Engineer: The target is a bacterial thiamine-phosphate synthase ThiN domain-containing protein.

Target sequence: MVPDSYYVLGQLVEAVDMLSKHPEAYLLLPEIRSNLVMAKSDAKSIQDVAGIPGRLTEVFKKITAPAYPAWGASRYTASILLKIMEYDPSRRSVMEIKYSKELVELIRKDGIEIKHLDDSGKGLDDILKQCMNKPPVPTAFFTEGGFAREGAVIITGQNAVEVAGLVLRIADLT

Starting minibinder: HRSREEREREREELEIAIEELLEILRALEKLREEAERSGNDEGIRAIEQIEVILVIILVPLKRELKEL

Here is the predicted structure of the unmutated complex.
Amino acid sequence: MVPDSYYVLGQLVEAVDMLSKHPEAYLLLPEIRSNLVMAKSDAKSIQDVAGIPGRLTEVFKKITAPAYPAWGASRYTASILLKIMEYDPSRRSVMEIKYSKELVELIRKDGIEIKHLDDSGKGLDDILKQCMNKPPVPTAFFTEGGFAREGAVIITGQNAVEVAGLVLRIADLT
Amino acid sequence: HRSREEREREREELEIAIEELLEILRALEKLREEAERSGNDEGIRAIEQIEVILVIILVPLKRELKEL
Repeated sequence: MVPDSYYVLGQLVEAVDMLSKHPEAYLLLPEIRSNLVMAKSDAKSIQDVAGIPGRLTEVFKKITAPAYPAWGASRYTASILLKIMEYDPSRRSVMEIKYSKELVELIRKDGIEIKHLDDSGKGLDDILKQCMNKPPVPTAFFTEGGFAREGAVIITGQNAVEVAGLVLRIADLT
Repeated sequence: HRSREEREREREELEIAIEELLEILRALEKLREEAERSGNDEGIRAIEQIEVILVIILVPLKRELKEL
């Protein structure tokens, strides 16, 4: 039996390996790079969320992690995840990928439920209250961005390997 | 072209290696908890670095075992 903290780290190691081996997934990386995070089952703060220091980037057309997974390596993406976990504690992982209207439409057509996220904070809580108790429950969210801020698609799942699998499924749509 | 006997031997060797790594990780977990209780931030960071390195070793071993 693997303690949960090592399960979390192992999931991130495996997920990064999966992403790095896909020939086109690097095309989904946003300009500011991607956060991939996973929380402990009993997470209470961002220190209980592991992520990739320096975020995922592209090297020679492959998704590349510049450092090993570490606890407390993400602030913004971990905060989103912790808010989601207030409504669904089993949804322990999140990854950001690039936003475009075309990508959101492809995701929706593929049957992945995706919802617009107002990142003001008030919007996230309201959206979660509305959607987490009524089918279809969204797997993903998106923000369009604004002045000096890049939009993103936020993929959620029970663990990092599942999130990576969804990202690769999305990569195959493009 | 691996025989059934070779696969069984490989499975046993992997299971032993994985269990040894898990025993080390369990010991490190206890040491990290003690460092946390004593506020030893430097010790916590050192232990976490060792833990992630051991997890990096463990993941491919578990994958190889699953494939046998």

Analyst: Every structure and every shift in binding here is a computed prediction, unconfirmed by measurement.

Engineer: The first step makes the binder replacements p.Leu54Tyr and p.Ile56Val. What happens?

Analyst: The result scores above the starting design and becomes the incumbent. Position 54, in the second helix, has no lasting target contact either way. The smaller Val56 still rests against target Tyr68, and binder Val52 now also reaches target Leu9 and Pro69. The helix may settle more snugly, but neither replacement can be credited separately.

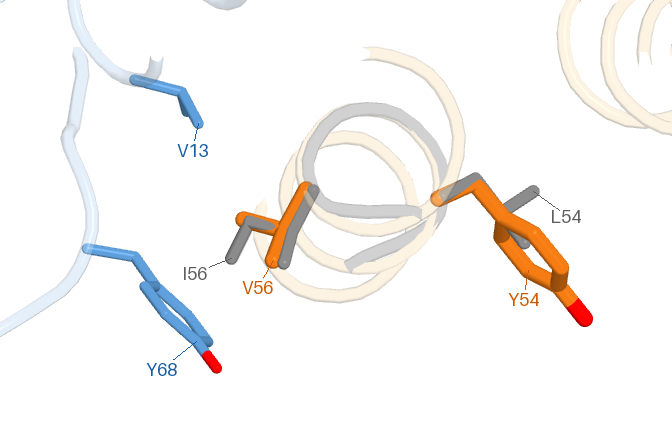
Binder replacements p.Ile56Val and p.Leu54Tyr are shown with target Val13 and Tyr68, with old side chains gray, new ones orange and target residues blue. Dashes in these pictures mark polar contacts in a single prediction; the text counts only contacts that most of the models share.

Engineer: What about p.Leu22Val, p.Leu25Tyr and p.Glu48Arg?

Analyst: This is expected to be a much weaker binder, so the incumbent stays. Previously, Leu22 grazed target Val2, Leu25 lay against target Tyr6 and hydrogen-bonded to it through its own backbone, and Glu48 leaned on target Trp71. The variant has no reliable placement, so crowding by the larger side chains is only a guess.

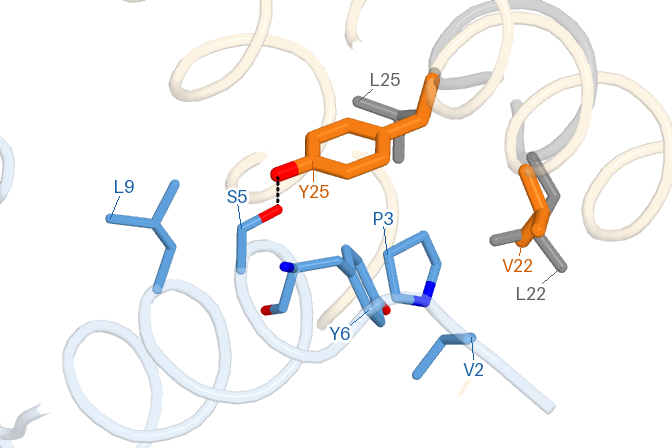
Binder replacements p.Leu25Tyr and p.Leu22Val appear with target Val2, Pro3, Ser5, Tyr6 and Leu9.

Engineer: And p.Val52Thr, p.Val59Ala and p.Arg63His, all in the second helix?

Analyst: They score far below the incumbent and are dropped. Val52 covered target Leu9, Tyr68 and Pro69, Val59 covered target Gly10, Val13 and Glu14, and Arg63 formed a salt bridge with target Asp17. The new arrangement is uncertain, but adding polarity at one hydrophobic contact while shrinking another plausibly costs packing.

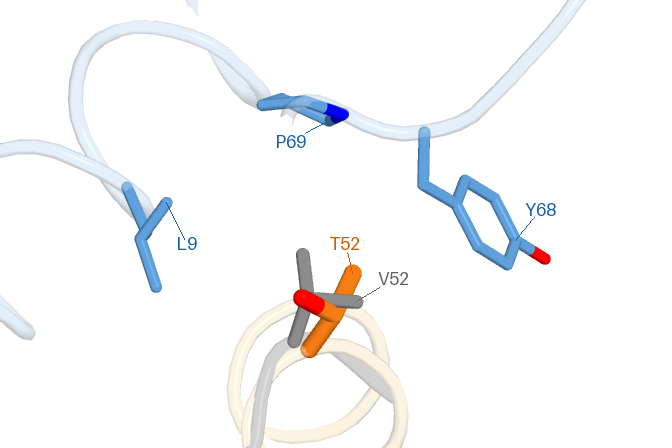
Binder replacement p.Val52Thr is overlaid on the earlier design's pose, beside target Leu9, Tyr68 and Pro69.

Engineer: How does p.Arg26Lys fare?

Analyst: It scores about level with the incumbent and is not kept. Arg26, in the first helix, only brushed target Met1, and lysine keeps the charge without a persistent contact. Binder Ile53 picks up target Tyr68, to no evident benefit.

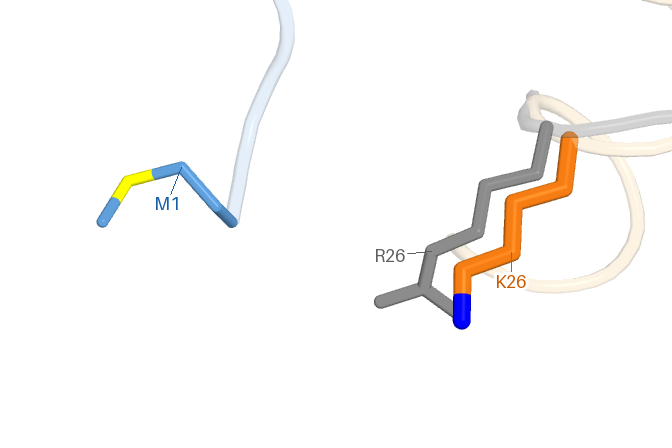
Binder replacement p.Arg26Lys is shown near target Met1.

Engineer: Next come p.Leu25Val, p.Val52Trp and p.Val55Leu.

Analyst: A much weaker binder is expected, and the incumbent stands. Leu25 and Val55 both met target Tyr6, while Val55 and Val52 shared target Leu9. No dependable pose emerges. Shortening one side chain and enlarging the others may spoil a close fit, even though all remain hydrophobic.

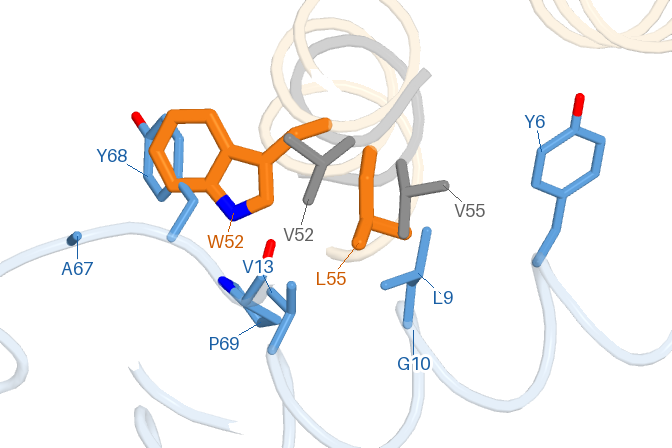
Binder replacements p.Val55Leu and p.Val52Trp are overlaid on the earlier design's pose, with target residues including Tyr6, Leu9 and Tyr68.

Engineer: What do p.Arg32His, p.Glu48His and p.Arg63Lys do?

Analyst: Together they score above the incumbent and replace it. Where Glu48 leaned on target Trp71, His48 sits against target Leu9 and Ala70 and hydrogen-bonds to the backbone of target Pro69. Its ring offers both a flat packing surface and a hydrogen-bond donor, which may suit this loop.

Position 32 gives up faint contact with target Ser5 and Tyr6. Position 63 loses its salt bridge to target Asp17, but also its proximity to the like-charged target Lys21. Binder Val56 gains target Val13, while binder Val52 lets go of target Leu9 and Pro69. The individual contributions are unresolved.

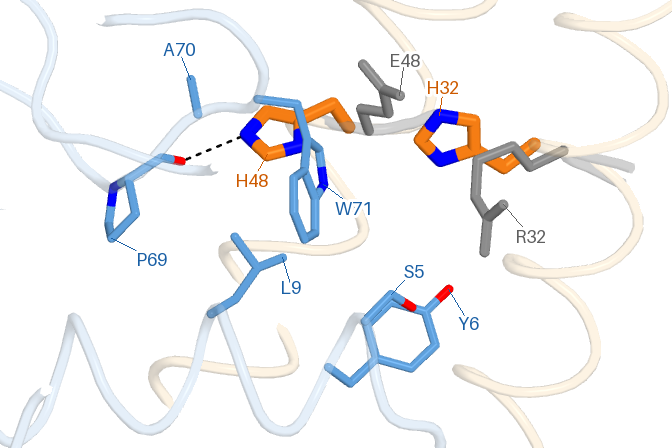
Binder replacements p.Glu48His and p.Arg32His appear with target Ser5, Tyr6, Leu9, Pro69, Ala70 and Trp71.

Engineer: And p.Glu29Leu by itself?

Analyst: It is expected to be a stronger binder and is carried forward. Both residues lie against target Pro3 and Tyr6, with the same hydrogen bond from the binder backbone to that tyrosine. Since the partners are unchanged, the likely reason is chemical: leucine can cover these rings without the cost of partly burying a charge.

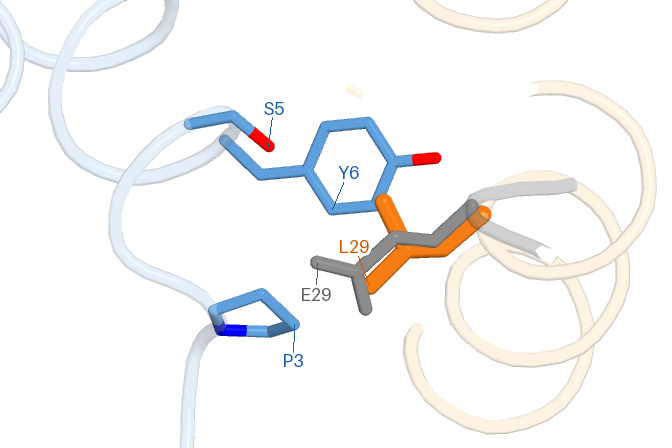
Binder replacement p.Glu29Leu is shown beside target Pro3, Ser5 and Tyr6.

Engineer: The next step pairs p.Val52Ile with p.Lys62Tyr.

Analyst: The pair scores above the incumbent and takes over. Val52 was touching only target Tyr68, whereas isoleucine, one carbon larger, also reaches target Leu9 and Pro69. Tyr62 settles against target Val2, which lysine merely skimmed. Either added nonpolar contact could help.

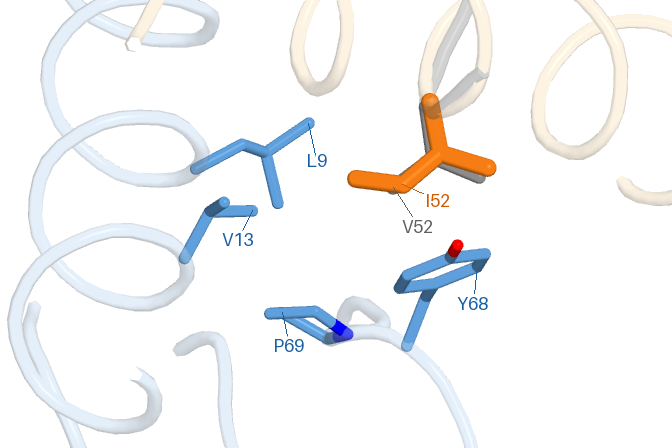
Binder replacement p.Val52Ile appears with target Leu9, Val13, Tyr68 and Pro69.

Engineer: What follows from p.Leu22Val, p.His48Glu and p.Lys63Arg?

Analyst: The variant is expected to be a weaker binder and is set aside. Leu22 now packs against target Val2, but valine only grazes it and target Met1. Glu48 returns to target Trp71, abandoning histidine's packing and hydrogen bond. Arg63 trades lysine's current packing against target Glu14 for salt bridges to target Glu14 and Asp17, though it also nears the positive target Lys21.

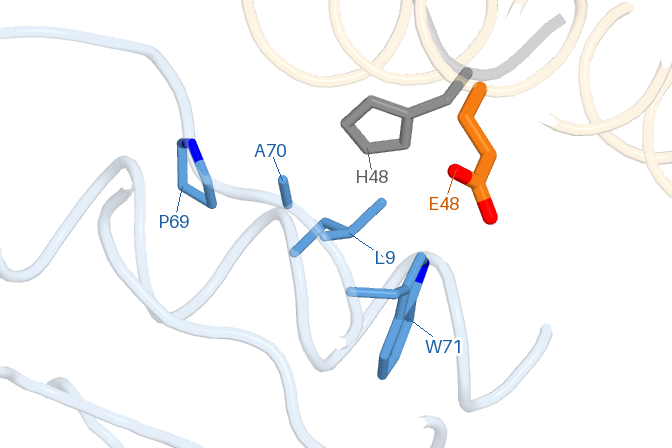
Binder replacement p.His48Glu is shown with target Leu9, Pro69, Ala70 and Trp71.

Engineer: What about just p.His48Glu and p.Lys63Arg?

Analyst: That also scores below the incumbent, which stays. The same exchanges occur at 48 and 63, and binder Leu22 and Tyr62 both leave target Val2. So the decline does not require valine at 22, and arginine's salt bridges are not enough to prevent it. Glutamate cannot donate a hydrogen bond to a backbone carbonyl, which may be part of the cost.

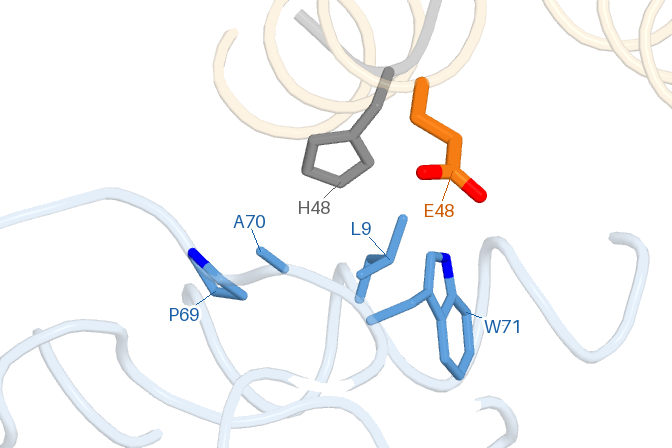
Target Leu9, Pro69, Ala70 and Trp71 are drawn around binder replacement p.His48Glu.

Engineer: How do p.Ser3Thr and p.Arg26Leu compare?

Analyst: They score roughly the same as the incumbent and are not adopted. Position 3, in a binder loop, holds no stable target contact either way. Arg26 currently hydrogen-bonds to the backbone of target Met1, whereas leucine lies against target Pro3, and binder Leu22 loses target Val2. These changes may cancel, or simply matter little.

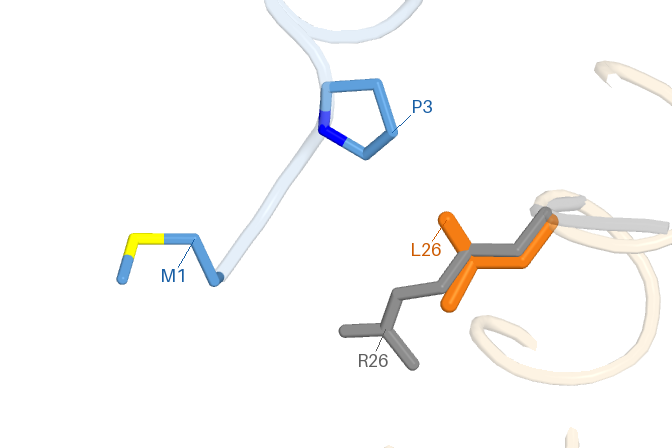
Binder replacement p.Arg26Leu appears beside target Met1 and Pro3.

Engineer: And p.Leu61Lys with p.Lys66Arg, near the end of the second helix?

Analyst: This design is expected to be a stronger binder and becomes the incumbent. Neither original residue engaged the target steadily, nor does Lys61. Arg66, however, forms a salt bridge with target Glu14, perhaps through its longer reach and broader charged tip. That is a plausible explanation, though the replacements are not separated.

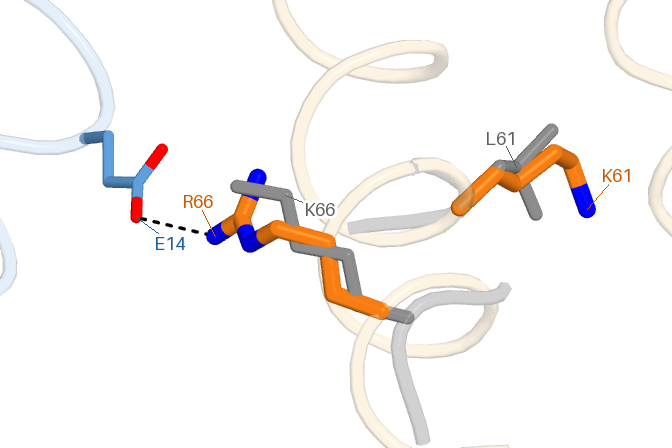
Binder replacements p.Lys66Arg and p.Leu61Lys are shown with target Glu14.

Engineer: What happens with p.Leu25Tyr and p.Leu29Val?

Analyst: They score below the incumbent and are discarded. Tyr25 keeps contact with target Tyr6, adds target Pro3, and hydrogen-bonds to target Ser5 and the Tyr6 backbone. But Val29 loses leucine's hold on target Pro3 and Tyr6, only brushing Ser5.

Binder Glu51 also loses its hydrogen bond and packing with target Tyr6, which binder Leu58 and Tyr62 now touch, and binder Leu22 leaves target Val2. The new contacts apparently fail to repay the disruption around that tyrosine.

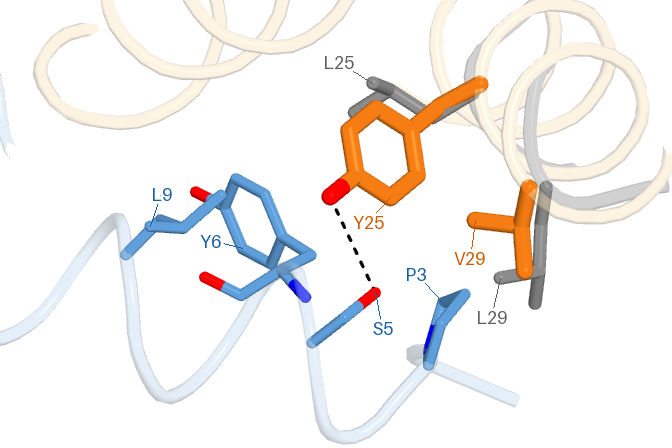
Binder replacements p.Leu25Tyr and p.Leu29Val appear with target Pro3, Ser5, Tyr6 and Leu9.

Engineer: And p.Lys30Thr, p.His48Glu and p.Ile50Lys?

Analyst: A weaker binder is expected, so nothing is carried forward. Positions 30 and 50 have no regular target partners before or after. Glu48 again swaps target Leu9, Pro69 and Ala70 for Trp71. Binder Ile53 gains target Tyr68, while binder Leu22 and Arg26 release target Val2 and Met1. Losing His48 is a recurring suspect, though it never changes alone.

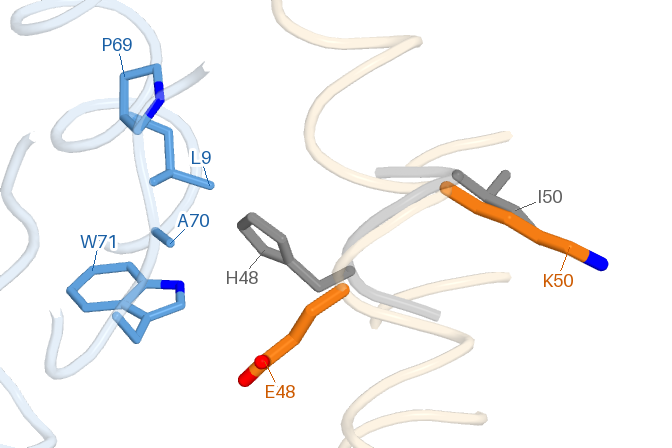
Binder replacements p.His48Glu and p.Ile50Lys are shown with target Leu9, Pro69, Ala70 and Trp71.

Engineer: What does p.Tyr62Asn do?

Analyst: It scores about even with the incumbent, which is retained. Asparagine loses tyrosine's contact with target Val2, while binder Lys63 is no longer close to the like-charged target Lys21. Either these offset each other or the aromatic contact contributes little.

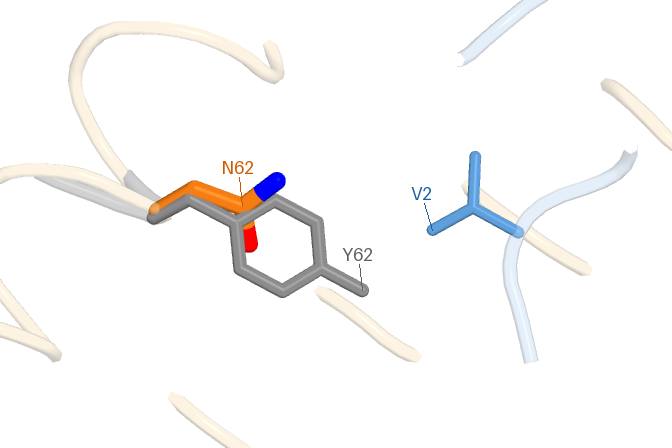
Binder replacement p.Tyr62Asn appears near target Val2.

Engineer: Which design is best overall?

Analyst: The incumbent formed by adding p.Leu61Lys and p.Lys66Arg. It scores far above the start, with a confidently predicted interface.

Its sequence is: HRSREEREREREELEIAIEELLEILRALLKLHEEAERSGNDEGIRAIHQIEIIYVVILVPKYKELREL

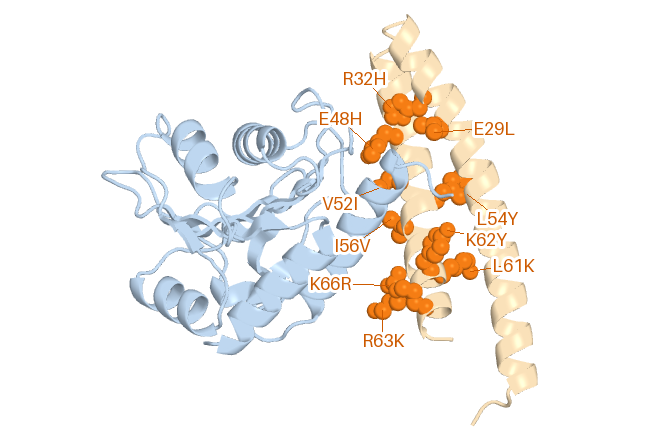
The final complex shows the target in pale blue and the binder in pale orange, with side chains that differ from the start as orange spheres.

Engineer: What does this target want from a binder?

Analyst: The predictions favor closely fitted hydrophobic side chains with a few polar anchors. Around target Tyr6, that means leucines at binder positions 25 and 29, plus a hydrogen bond from binder Glu51. Along the second helix, they favor the branched, nonpolar Ile52, Val55, Val56 and Val59, which together cover target Leu9, Gly10, Val13 and Tyr68.

At the edges, the favored designs have binder His48 bonding to the backbone of target Pro69, and binder Arg66 pairing with target Glu14. Binder positions 26 and 62 appear more tolerant.

The predictions argue against glutamate at binder position 29 and, from combined replacements only, against glutamate at 48, resizing Leu25, or putting polar, much larger or much smaller residues in the hydrophobic row. An added salt bridge or hydrogen bond does not appear worth disturbing that packing.